# A minibinder against PTS sugar transporter subunit IIA

The starting design is a 70-residue minibinder that rests its three strands, first helix and C-terminus against PTS sugar transporter subunit IIA from Microbacterium. All structures and outcomes here are computed predictions, and no binding has been measured.

Starting design: MLSRRVRRLLRRVRREARRYWEEHREEIEERAEEDDGGYRIGEIYLEIDGRLFLVLLYQQNNRLRIIILF

Target: MTVILSPLVGVVLPLADVPDQLFAQGAMGPGVAVEPPLEIVDVVSPVEGTLLQVFPHAFVVVTDEGVGVLVHLGLDTVQLQGEGFTPYAAKGDRVAAGTPVIAYDVPAIRAAGLASVVPVVVLERSADDVSLHAAEGAEITPGTPLLSV

This is the structural model for those sequences.
């Protein structure tokens, strides 16, 4: 069993409520989303593992057991070309759960007219493989259990 | 359950990823021999219906996997 901690502060919502059909329909994998407050927040690794990739707006961390977790900052934020994001860590880095990965400037994303919600999905798994550990609508902080697989 | 629109998008993304893999096969095989765990093999930018997608391709257990970012 792998426990996936919340990578950031915010309010928990179902993936189905994310305003993008790839996430909402589970095409990216099962999981949940977190809506951050309108302020700059640190986004941390949800698990201990190795960073498969870090882009300004998203990262993937893989555990020693092979569980991949995608943390995606906002929607359509790739078009910002790094504006609003400051990486702390890089591809290939070993990280502990709670290690800062990206500083996320939520006000900047919202000012650009883009959604700021953060999907947290488990790669290569079905919905039946994943358990939610946080209540929908609950406030959550980094390091608090969000999912398990 | 995936809608027809989402299934069509995924099919197009997978087709473009497979084309990239075939075009760079020799380079990919050389890197894969040095790292046969979740090795990243490339990234592709696609514009579909006015939306920009970043597609990360990686090889895991001798299978091509994709991650779609946007």
């Amino acid at each position: 069993m792998t426990v996936i901690l919340s990578p950031l502060v915010g309010v928990v919502l179902p993936l189905a409520d994310v305003p993008d059909q790839l996430f909402a329909q589970g095409a990216m994998g099962p999981g949940v989303a977190v809506e951050p407050p309108l302020e700059i927040v640190d986004v941390v690794s949800p698990v201990e593992g190795t960073l498969l990739q870090v882009f300004p707006h998203a990262f993937v961390v893989v555990t020693d057991e092979g569980v991949g977790v995608l943390v995606h900052l906002g929607l359509d934020t790739v078009q910002l070309q790094g504006e609003g994001f400051t990486p702390y860590a890089a591809k290939g880095d070993r990280v502990a759960a709670g290690t800062p990965v990206i500083a996320y400037d939520v006000p900047a994303i919202r000012a650009a007219g883009l959604a700021s919600v953060v999907p947290v999905v488990v790669l290569e798994r079905s919905a039946d493989d994943v358990s939610l550990h946080a209540a929908e609508g609950a406030e959550i902080t980094p390091g608090t259990p969000l999912l398990s697989v | 359950m995936l809608s027809r629109r989402v299934r069509r998008l995924l099919r197009r993304v997978r087709r473009e990823a497979r084309r990239y893999w075939e075009e760079h096969r020799e380079e990919i095989e050389e890197r894969a021999e040095e790292d046969d765990g979740g090795y990243r093999i490339g990234e592709i930018y696609l514009e579909i219906d006015g939306r920009l997608f970043l597609v990360l391709l990686y090889q895991q257990n001798n299978r091509l996997r994709i991650i779609i970012l946007f």

The binder's N-terminus and first helix meet target Q21, L22 and Q25. Its strands cover a largely nonpolar surface that includes target L52, F55 and L123, and its last residue sits between target D20 and D76. Each trial is compared with the parent sequence, meaning the best design up to that point.

1. R51K and F70Y alter the binder arginine that forms salt bridges with target D20 and D76 and the phenylalanine lying against those acids, L22 and F23. Predicted affinity is lower. K51 keeps both bridges and Y70 hydrogen-bonds to target D20, while binder L69 loses target H57. Neither change can be blamed alone.

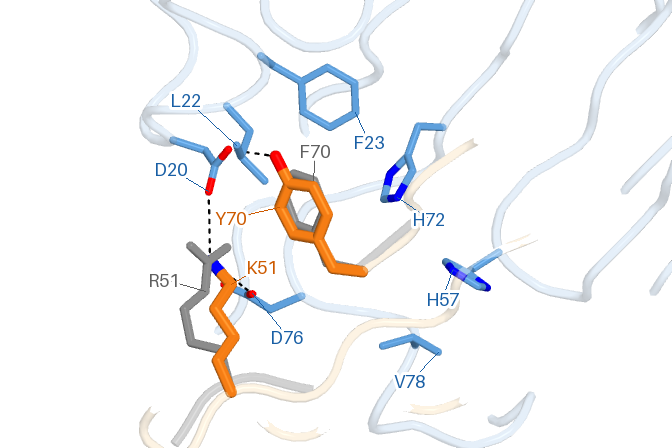
R51K and F70Y near target D20, F23 and D76, with old side chains gray, new ones orange and target residues blue. Dashes in these pictures mark polar contacts in a single prediction; the text follows the consensus of the predictions, so the two can differ.

2. Y39V shrinks a binder loop residue that has no consistent contact with the target. Computed binding is about the same. The valine grazes target L52 as binder Y58 slips off it, perhaps an even exchange.

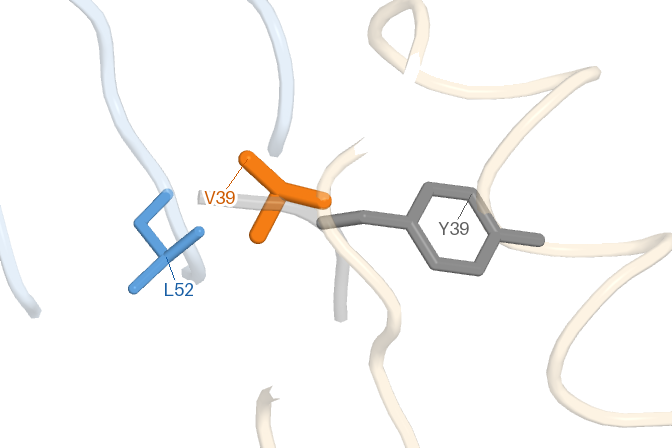
Y39V beside target L52.

3. I41K puts a charge on the binder's first strand, where the isoleucine has no regular target partner. Predicted affinity holds level. The lysine sits near target K91 and binder L69 loses target H57, apparently at little cost.

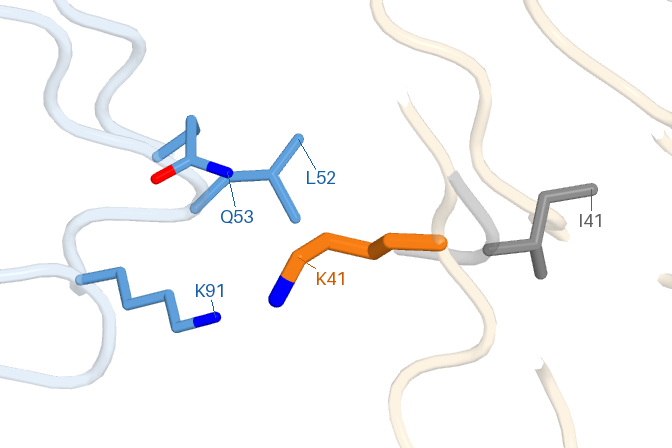
I41K with target L52, Q53 and K91.

4. M1L and I68L replace a binder methionine that brushes target Q25 and an isoleucine resting on target M28. Computed binding hardly moves. L1 stays marginal, while binder L68 and F53 reach target L22. Lost contacts with target H57 and D76 may offset that gain.

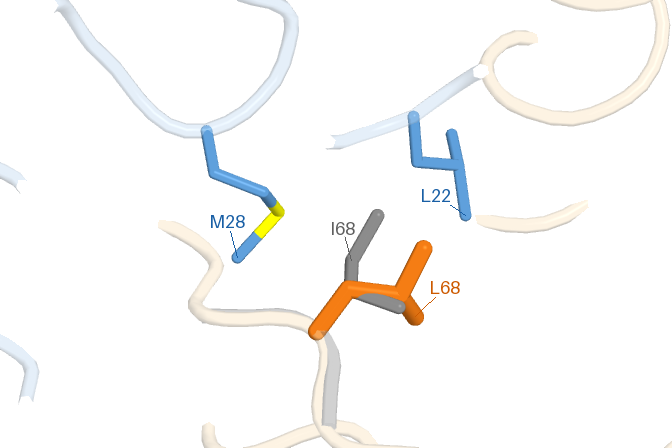
I68L beside target L22 and M28.

5. L9I reshapes a side chain on the binder helix that leans on target L22. There is no clear shift in predicted affinity. Isoleucine keeps the contact and binder F53 joins it, so either aliphatic shape seems to serve.

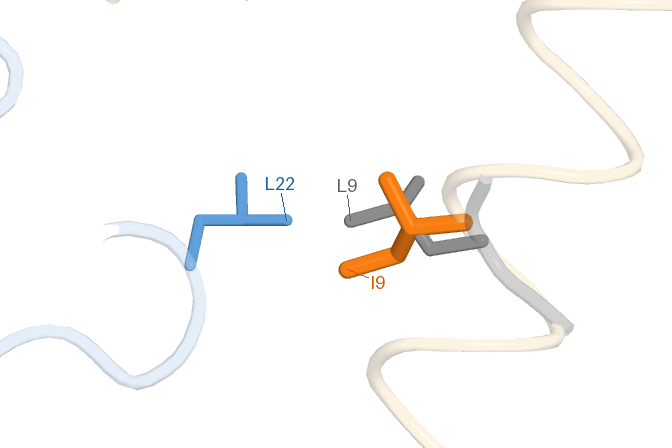
L9I next to target L22.

6. R40H removes a binder arginine lying against the similarly charged target K91. Computed binding stays much as it was. Histidine hydrogen-bonds to K91, but binder Y58 loses target L52, which may cancel any relief from repulsion.

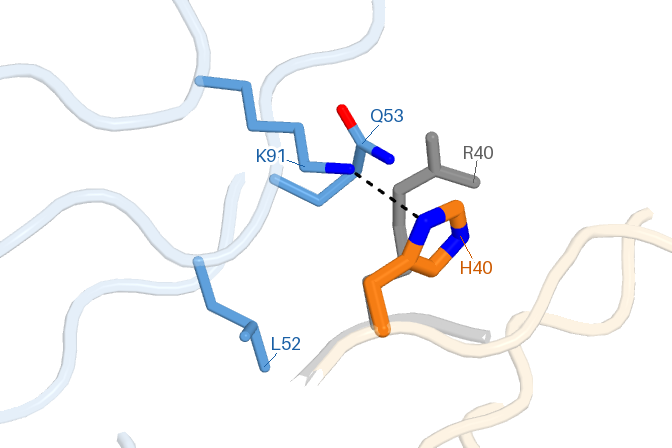
R40H with target L52, Q53 and K91.

7. L56A trims a leucine on the binder's second strand that touches target Q53. Predicted affinity is essentially unchanged. Alanine meets target F55 instead, suggesting that bulk is dispensable here in this parent sequence.

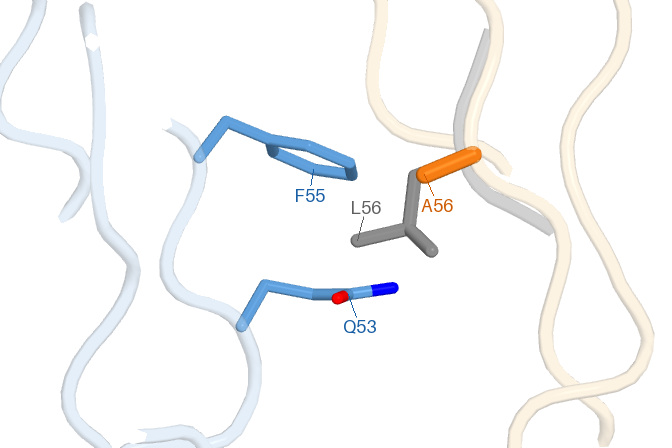
L56A near target Q53 and F55.

8. V6Q and L54F replace a binder valine against target Q21 and Q25 and a leucine against target F55 and V78. Computed binding goes down sharply. Q6 keeps only Q21, and F54 only F55. Binder S3 loses its hydrogen bonds to target Q25 and binder L9 leaves target L22, although binder M1 and D36 gain polar contacts. The larger side chains may unseat the helix, but their effects cannot be separated.

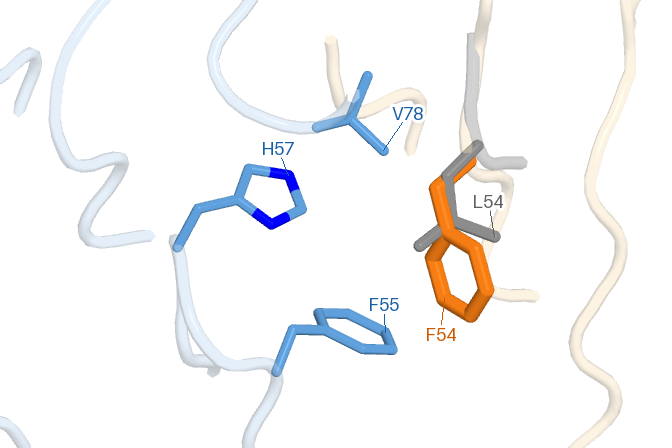
L54F with target F55, H57 and V78.

9. F70D puts an acid in place of the binder's terminal ring, which touches target D20, L22, F23 and D76. Predicted affinity is higher, and F70D enters the parent sequence. D70 keeps the backbone hydrogen bonds to target H72, D76 and T77 and adds one to V78, while binder I68 reaches target L22. The smaller residue may let the backbone settle well enough to outweigh repulsion from the target's two aspartates.

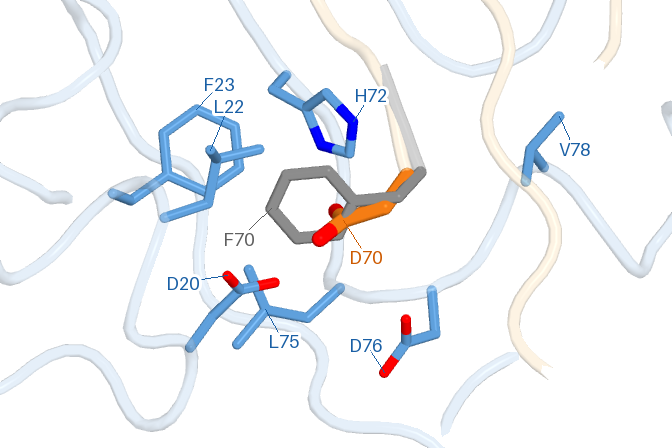
F70D among target D20, H72, D76 and V78.

10. R51E reverses the binder charge that pairs with target D20 and D76. Computed binding goes down. Glutamate finds no lasting partner on the target, and the likely cause is the loss of both salt bridges beside an acidic patch.

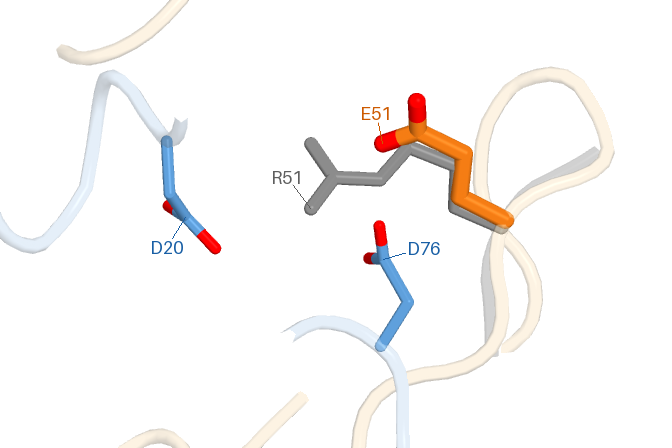
R51E near target D20 and D76.

11. Y58R exchanges a tyrosine on the binder's second strand, resting on target L52, for arginine. The result is much lower predicted affinity. Arginine still reaches L52, but binder Y39 no longer does, and binder R51 loses its bridge to target D76. A flexible, charged chain probably stands in poorly for a ring on this nonpolar patch.

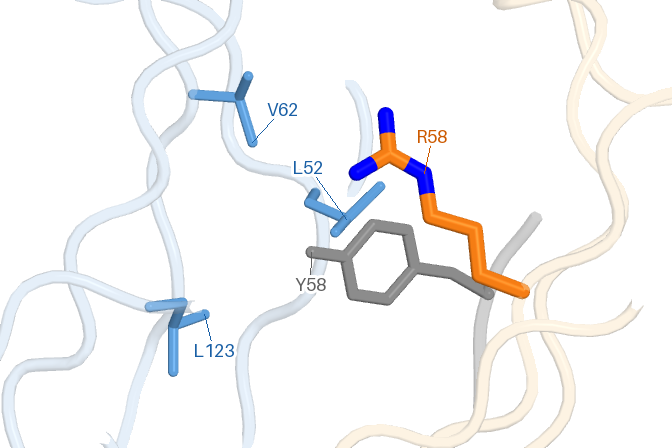
Y58R with target L52, V62 and L123.

12. L2M lengthens a binder side chain that touches target Q25 and A27. Computed binding is steady. Methionine makes the same contacts, so the two nonpolar residues appear interchangeable here.

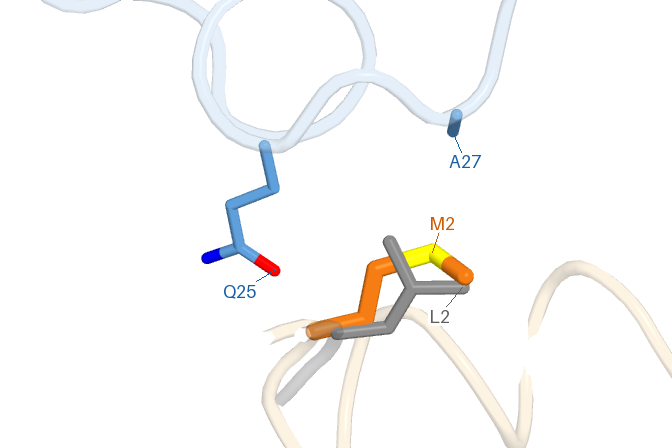
L2M beside target Q25 and A27.

13. D70I makes the binder's last residue nonpolar, replacing the aspartate whose backbone bonds to target H72, D76, T77 and V78. Predicted affinity comes out lower. Isoleucine touches target D20, F23 and L75 but gives up the bonds to D76 and V78. Backbone pairing seems to matter more here than nonpolar contact.

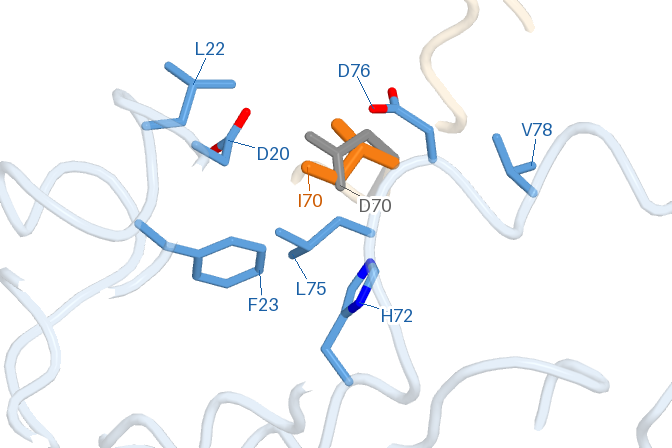
D70I among target D20, F23, L75, D76 and V78.

14. R65V and I67V shorten two residues on the binder's third strand, an arginine salt-bridged to target E124 and an isoleucine against target L123. Computed binding goes up, and both changes join the parent sequence. Each valine keeps its neighbor, though the bridge is gone. Binder I41, L56 and Y58 gain target K91, V60 and L123 respectively, while some contacts lapse, including the bridge from binder R51 to target D20. Valine suits strands and may let the sheet lie closer, but neither change is tested alone.

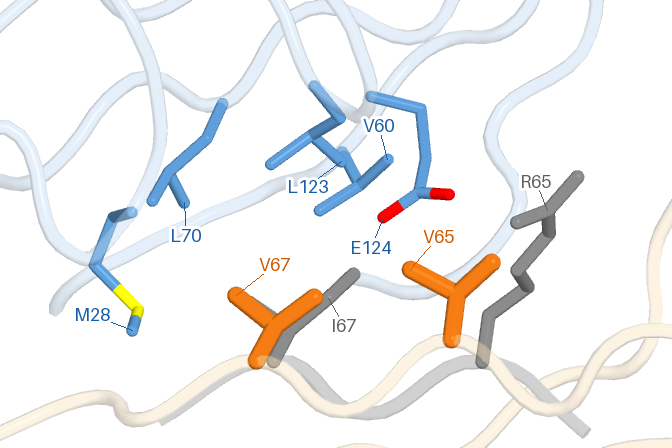
R65V and I67V near target V60, L123 and E124.

15. I41K returns in the new parent sequence, where the binder's isoleucine touches target L52 and K91. Predicted affinity is about level. Lysine keeps the L52 contact and sits near the positive K91, perhaps tolerated because its long chain can pack while its charge stays solvated.

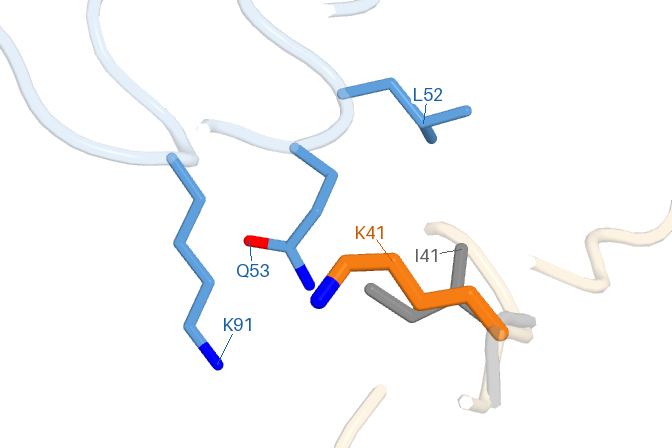
I41K in the new parent sequence, with target L52, Q53 and K91.

16. Y58L replaces the binder tyrosine that now spans target L52 and L123. Computed binding goes far down. Leucine reaches only L52, and binder I41 and L56 lose target K91 and V60 respectively. Taken with Y58R, this suggests that the position needs the breadth of a ring, and that nonpolar character alone is not enough.

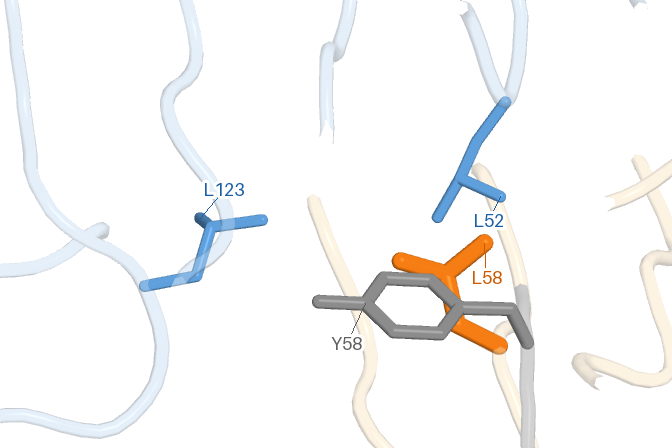
Y58L beside target L52 and L123.

The best design comes from trial 14 and carries R65V, I67V and F70D. Its predicted affinity is higher than that of the starting design, and its interface is modelled with confidence.

Final design: MLSRRVRRLLRRVRREARRYWEEHREEIEERAEEDDGGYRIGEIYLEIDGRLFLVLLYQQNNRLVIVILD

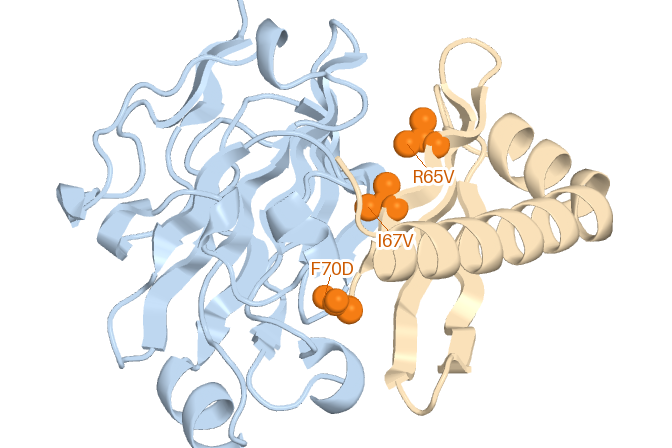
The final complex, with the target pale blue, the binder pale orange and the R65V, I67V and F70D side chains as orange spheres.

The predictions favor a binder whose sheet covers the target's nonpolar surface. Binder position 58 does best with tyrosine over target L52 and L123, and positions 65 and 67 with a pair of compact valines. Binder L69, never varied, lies against target F55, A58, L70 and H72. At the acidic patch, the favored binder residues are arginine at 51 and aspartate at 70, whose backbone pairs with target D76 through V78.

The predictions argue against arginine or leucine at binder position 58, glutamate at 51 and bulky nonpolar residues at 70, as well as the combinations V6Q with L54F and R51K with F70Y. Binder positions 1, 2, 9, 39, 40, 41, 56 and 68 accept the changes tried, with no clear gain in computed binding.